# Side-chain swaps in a minibinder against an HPt domain-containing protein

The target is an HPt domain-containing protein from Gammaproteobacteria.

Target sequence, possibly one domain of the protein: MNMARLNMSQIDELKDLMEEAFADLVETYISDCEEKITRLRAAIEASDAPLSAEISHSLKGSSANICAEDLSDLFKAIEDQARLDNLSQMPQPFSDVQDEYQRVKGALQNLL

Starting minibinder: QVSERFRRLKRLFEKLIERFRRRLRRIREESEDDDDEEDDDDDFDEPSEKLFKQFASVFEILISLFLDDFDEAFERELYR

Computed backbone of the complex, before any changes:
């Protein structure tokens, strides 16, 4: 059950304050997130644990701040595993990230 | 690359500052119409303080979006 893609109370306040600039914020987040997800996959495939942790940490923070708490938690799980140098089990968590990101992207675009 | 993302962030900050100024001005214009009797106490500043807190949280969000690319570029732009 996908009940918490976005914290709607927080995102509604953000949308009201930003007005038409909210679309710019959403587009900036989407562009940044897609670029970093691509870099994260490459870092995982290269077994670069420090880079994987660094990129995941960045994505965790920005996702929490755009009110996407479940997506942020998925990036935190990847960050934690990368800091333990445990990249061998990453295909499933990364697939979960890609799935949740698409749902977050859709939810954000519906608010425009 | 990093400069381009910083320029996007700067434009978002400028848009938010403009909105903050516009909403603050509207609050003050509406208060001047109704300000004869009740404005000297805590009520005079309450709408402005609430607005400031709301925009401060939005600025935190903007900063967090580019934090890892932001630290060097922002420091250079702050000094120039």
């Amino acid at each position: 059950m996908n009940m918490a893609r976005l914290n709607m109370s927080q995102i509604d306040e953000l949308k009201d304050l930003m007005e038409e600039a909210f679309a710019d914020l959403v587009e900036t987040y989407i562009s940044d997130c897609e670029e970093k997800i691509t870099r994260l996959r490459a870092a995982i495939e290269a077994s670069d644990a420090p880079l994987s942790a660094e990129i995941s940490h960045s994505l965790k923070g920005s996702s929490a701040n755009i009110c996407a708490e479940d997506l942020s938690d998925l990036f935190k799980a990847i960050e934690d595993q990368a800091r333990l140098d445990n990249l061998s089990q990453m295909p499933q968590p990364f697939s979960d990230v890609q799935d949740e990101y698409q749902r977050v992207k859709g939810a954000l675009q519906n608010l425009l | 690359q990093v400069s381009e993302r910083f320029r996007r962030l700067k434009r978002l900050f400028e848009k938010l500052i403009e909105r903050f100024r516009r909403r603050l001005r509207r609050i003050r214009e509406e208060s001047e119409d109704d300000d004869d009797e009740e404005d000297d106490d805590d009520d005079f500043d309450e709408p402005s303080e609430k607005l400031f807190k709301q925009f401060a949280s939005v600025f935190e969000i903007l900063i967090s979006l580019f934090l890892d690319d932001f630290d060097e570029a922002f420091e250079r732009e702050l000094y120039r």

All structures and outcomes here are computed predictions, not laboratory measurements.

## Polar positions on the two helices

How does D68E+D69H, in binder helix 2, compare with the starting design, the initial baseline?

Prediction: The pair is predicted to be neutral, and the baseline stays. One acidic side chain lengthens and the other becomes histidine, but neither design can be placed reliably on the target, so contacts offer no explanation.

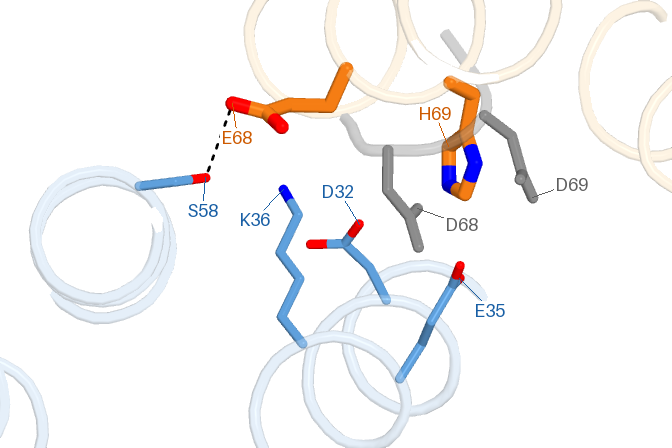
D68E+D69H near target D32, E35, K36 and S58, with the old binder laid onto the new pose (old side chains gray, new orange, target residues blue). Each close-up shows one of several predicted models, with close polar atoms joined by dashes; some don't hold up in repeat predictions, and the text doesn't count them.

What does R19S+S64N, with a swap in each helix, do?

Prediction: The variant is a better predicted binder and becomes the baseline. A defined binding arrangement emerges, in which binder S19 rests against target L17 and hydrogen-bonds to its backbone, while binder N64 grazes target N65. Serine may fit where arginine is too bulky, but neither swap is tested alone.

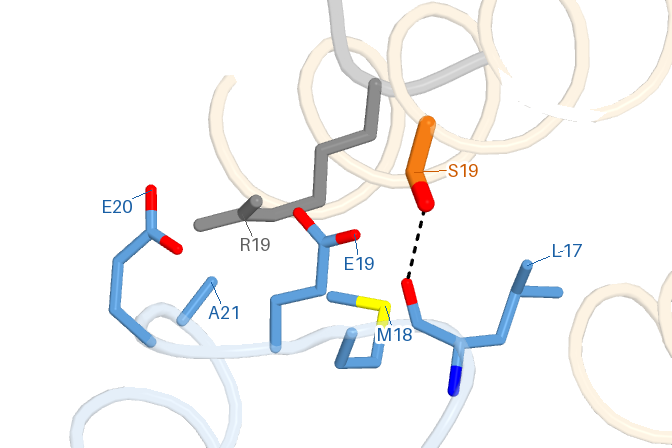
R19S beside target L17, M18, E19, E20 and A21.

## The contact face of helix 1

How does R8Y fare?

Prediction: The modelled interaction gets weaker, so R8 stays. Binder R8 only brushes target T28, yet with tyrosine the binder's placement becomes uncertain. That light contact explains little, though losing a positive charge near an acidic target surface may matter.

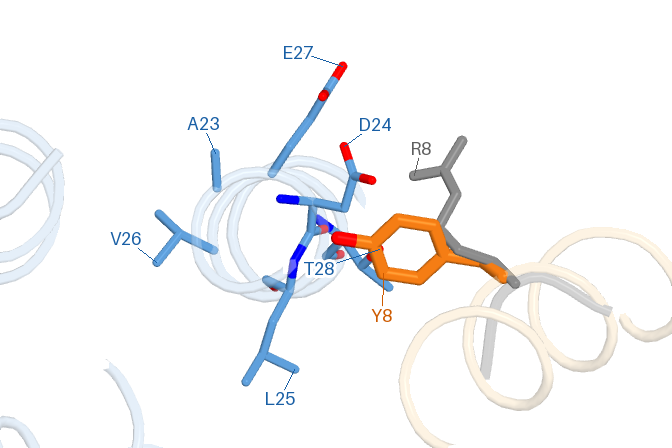
R8Y laid onto the earlier pose, with target A23, D24, L25, V26, E27 and T28.

What follows from L16Y?

Prediction: This variant is a far poorer predicted binder and is dropped. Binder L16 nestles against target L17 and M18, whereas the tyrosine variant has no reliable placement. This hydrophobic patch probably cannot accommodate a larger ring with a polar tip.

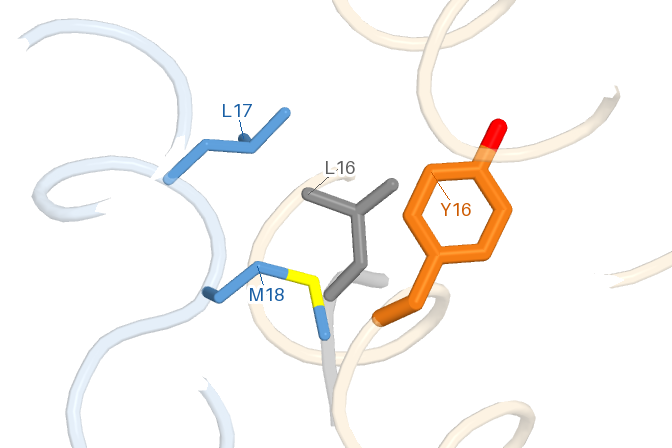
L16Y facing target L17 and M18.

## Helix 2 and the hydrophobic center

What is the effect of K50R+I61L, both in helix 2?

Prediction: Together they are predicted to stabilize the complex, and both are carried forward. Binder K50 has no lasting partner, while R50 just reaches target E13. Binder I61 meets target N65, and L61 adds target L25 and S62. Elsewhere, binder R23 loses target D16, and binder Q54 loses target L17 and its hydrogen bond to the target E13 backbone. Leucine's shape may fill the center better, but its share cannot be separated from that of K50R.

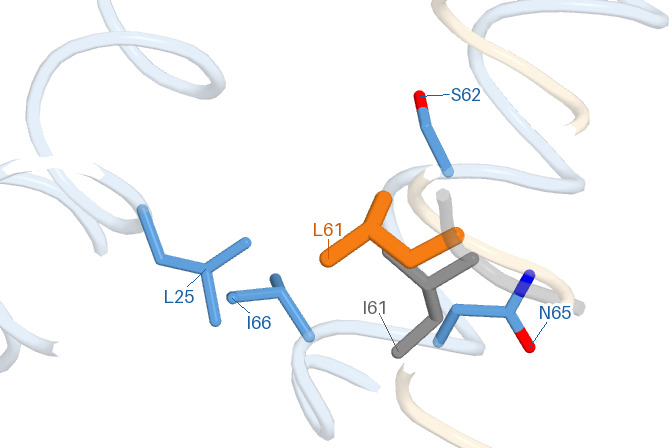
I61L among target L25, S62, N65 and I66, with the old binder laid onto the new pose.

Where does L51Q+E60D, in the same helix, stand against this baseline?

Prediction: It underperforms in silico and is set aside. Binder L51 lightly contacts target L17, while Q51 has no steady partner. Binder D60 turns the faint contact of E60 with target N65 into a hydrogen bond, and binder R5 gains a salt bridge to target E35. Losing the hydrophobic leucine may outweigh these polar gains, though the pair leaves the cause open.

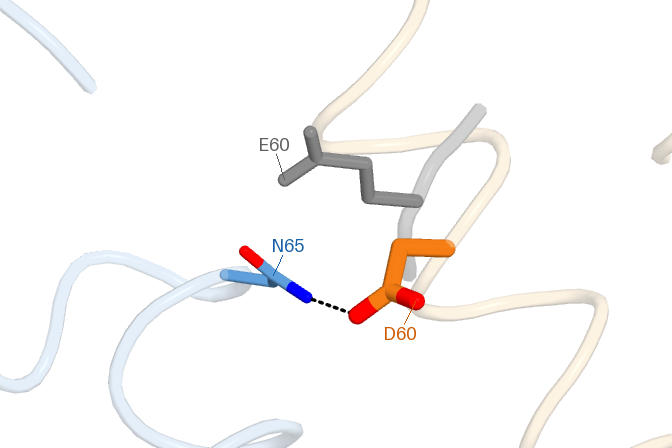
E60D next to target N65.

How does the complex respond to L61M?

Prediction: The swap is predicted to be deleterious, so L61 remains. Methionine keeps target L25 and N65 but trades target S62 for I66. Since the earlier isoleucine also lacks the S62 contact, leucine's shape may matter more than hydrophobicity alone.

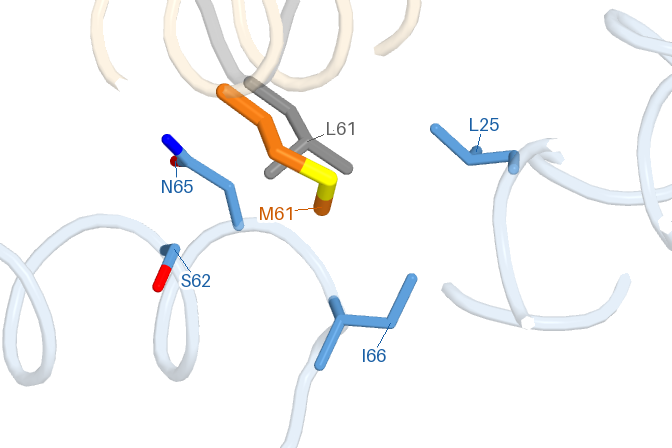
L61M among target L25, S62, N65 and I66.

What happens with L12K+S57Y, which alters both helices?

Prediction: The modelled interaction gets much weaker, and neither swap is kept. In the baseline, binder L12 lies against target A21, D24 and L25, and binder S57 skims target L14 and N65. The variant has no dependable docking geometry. Burying lysine's charge could be costly, as could crowding by tyrosine.

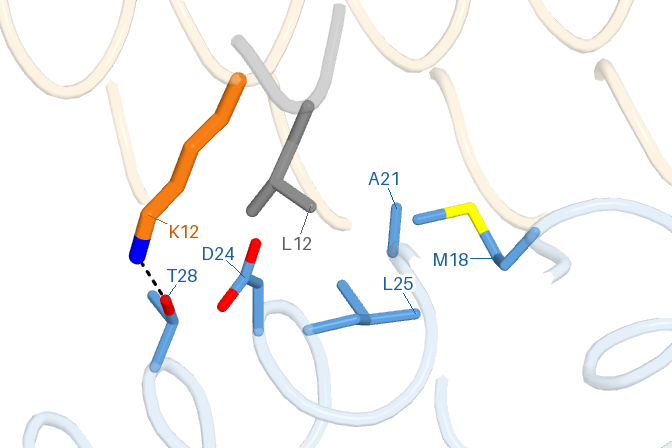
L12K with target M18, A21, D24, L25 and T28.

What does Q54A do in helix 2?

Prediction: It outperforms the baseline in silico and replaces it. Alanine sits against target E13 just as glutamine does, and the gains appear elsewhere. Binder S57 settles against target L14, binder V58 meets target L25, and binder R8 hydrogen-bonds to target T28. A small, helix-favoring residue plausibly lets the binder seat more closely.

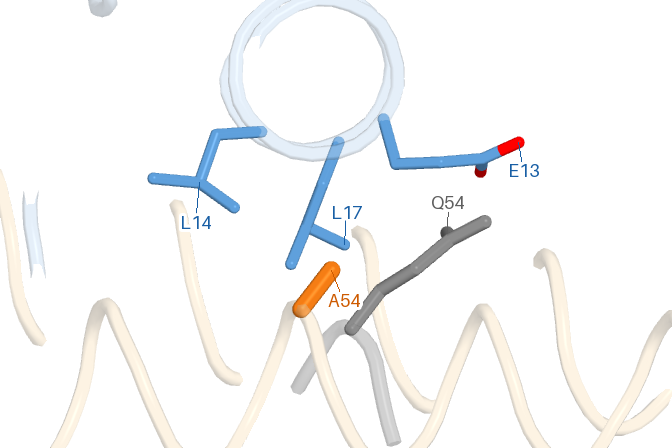
Q54A near target E13, L14 and L17.

How does L9I+L62F, with a swap in each helix, compare?

Prediction: The pair is predicted to destabilize the complex, so both leucines stay. Binder position 9 still grazes target T28, and position 62 still leans on target L25. These unchanged contacts do not explain the loss.

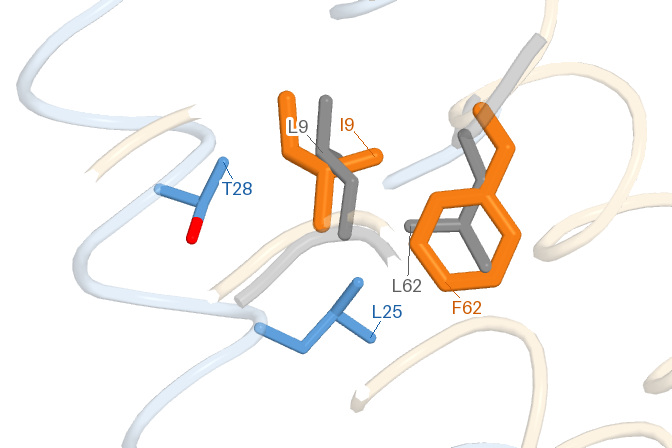
L9I+L62F with target L25 and T28.

## The rim and the C-terminal half of helix 2

What does E60D do on its own?

Prediction: It is predicted to be neutral and is not adopted. Either acid makes only glancing contact with target N65, and binder R8 loses its hydrogen bond to target T28. This points toward L51Q as the liability in L51Q+E60D, although the baseline has since changed.

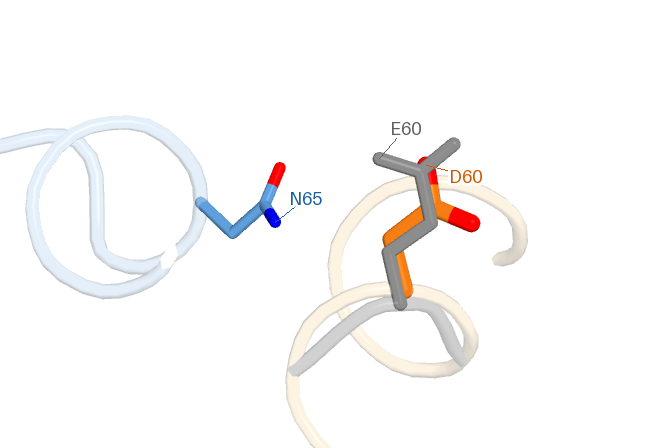
E60D beside target N65.

How does the charge reversal E75R fare?

Prediction: The modelled interaction stays about as strong, and the baseline keeps E75. Glutamate just reaches target R39. Arginine brings a like charge close to that residue but also forms a salt bridge with target E54, so the effects may cancel.

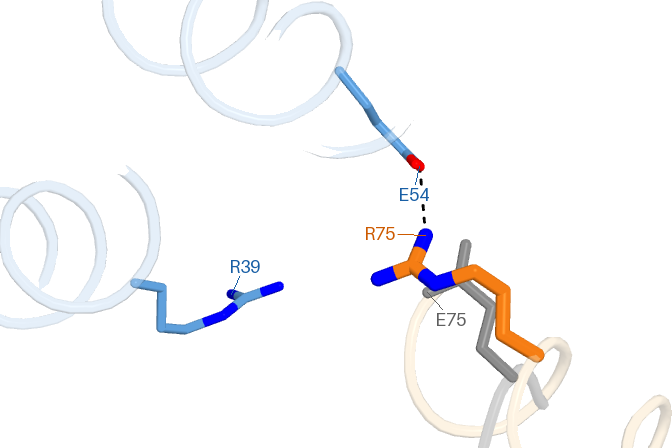
E75R with target R39 and E54, the old binder laid onto the new pose.

What comes of L65I?

Prediction: This swap is predicted to be beneficial and joins the baseline. Both isomers lie against target T28 and D32. Binder R5 gains a hydrogen bond to target S31, while binder S57 loses its packing against target L14. Branching closer to the backbone may shift how the helices sit, but the local contacts alone do not explain the gain.

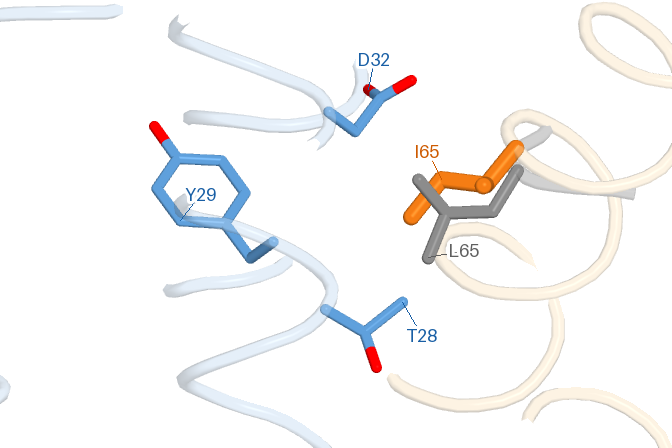
L65I against target T28, Y29 and D32.

What about R26E+E72R, which reverses a charge on each helix?

Prediction: The variant performs about the same in silico, leaving the baseline in place. Binder position 26 has no steady target partner in either form. Binder E72 forms a salt bridge with target R39, whereas R72 lies against it despite their like charges. Binder D68 takes over that bridge, but nears the acidic target D32 and loses its hydrogen bond to target S58. Binder N64 gains a hydrogen bond to the target S58 backbone, and binder R23 loses target L17. The rearrangement may balance out.

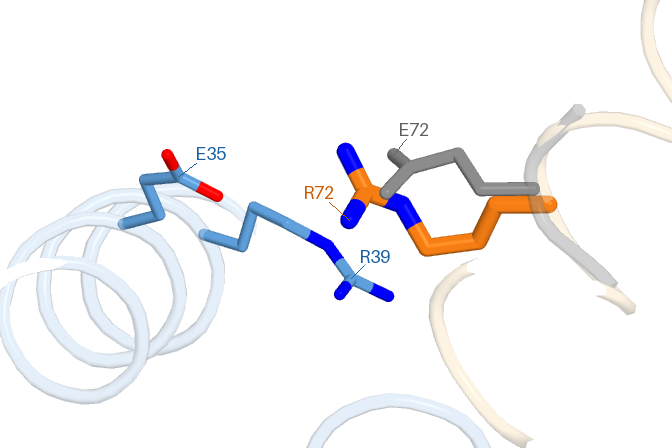
E72R near target E35 and R39.

## The middle of helix 2

What is the effect of F55P?

Prediction: The variant is a poorer predicted binder, so F55 is retained. Proline contacts target L17 more fully than phenylalanine does. However, binder R23 loses its hydrogen bond to the target D16 backbone and its salt bridge to target E19, and binder R50 no longer rests against target E13. Proline lacks a backbone amide hydrogen and may distort the helix.

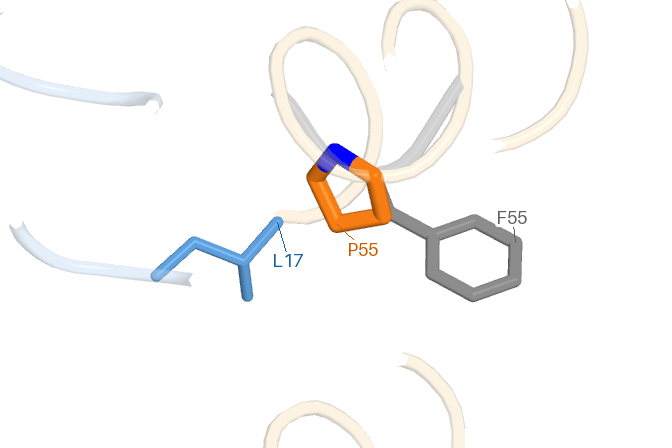
F55P beside target L17.

How does S57L+E60D compare with the baseline?

Prediction: Predicted binding is essentially unchanged, and the pair is not kept. Binder S57 contacts target N65, and L57 extends to target Q10 and L14 as well. Binder position 60 still only skims target N65. Binder K53 gains target Q10 and binder L61 gains target N65. These additions may be offset as binder E18 approaches the like-charged target E19 and binder R5 loses its salt bridge to target D32.

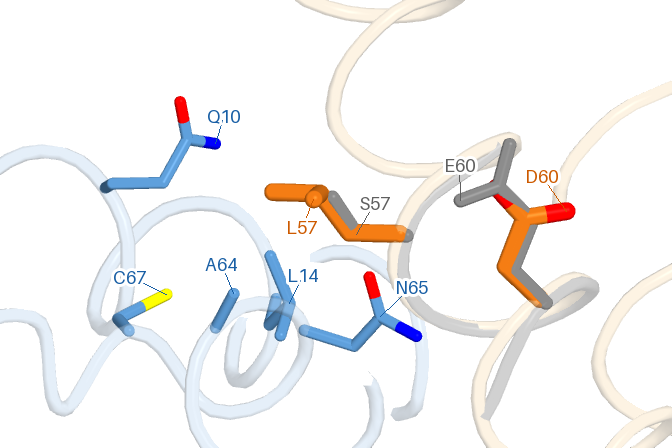
S57L+E60D with target Q10, L14, A64, N65 and C67.

## The whole interface

The best design carries R19S+K50R+Q54A+I61L+S64N+L65I. It is a far better predicted binder than the starting design, with a confidently modelled interface.

Its sequence: QVSERFRRLKRLFEKLIESFRRRLRRIREESEDDDDEEDDDDDFDEPSERLFKAFASVFELLINIFLDDFDEAFERELYR

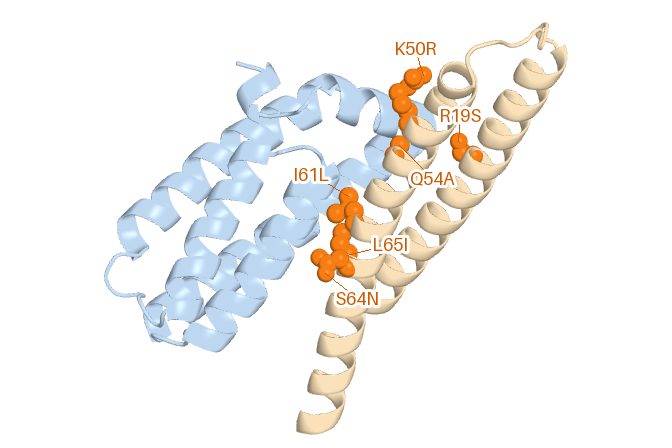
The final complex, with the target pale blue, the binder pale orange and side chains that differ from the start as orange spheres.

The predictions favor an aliphatic center, with binder L12, L16, V58, L61 and L62 covering target L14, L17, M18 and L25. Single swaps support alanine over glutamine at binder position 54, leucine over methionine at 61 and isoleucine over leucine at 65. Binder S19 hydrogen-bonds to the target L17 backbone, and binder N64 to target S58 and S62, though these short polar residues are supported only as a pair.

Around that center, the modelled charges are largely complementary. Binder R5 pairs with target D32 and E35, and binder R8 and R11 with target D24. Binder K15, R22 and R23 meet target E19, and binder R50 meets target E13. The acidic binder D68 and E72 face target K36 and R39, although the charge reversals tried at 72 and 75 are tolerated.

The predictions disfavor tyrosine at binder position 8 or 16, proline at 55, and the pairs L12K+S57Y, L51Q+E60D and L9I+L62F.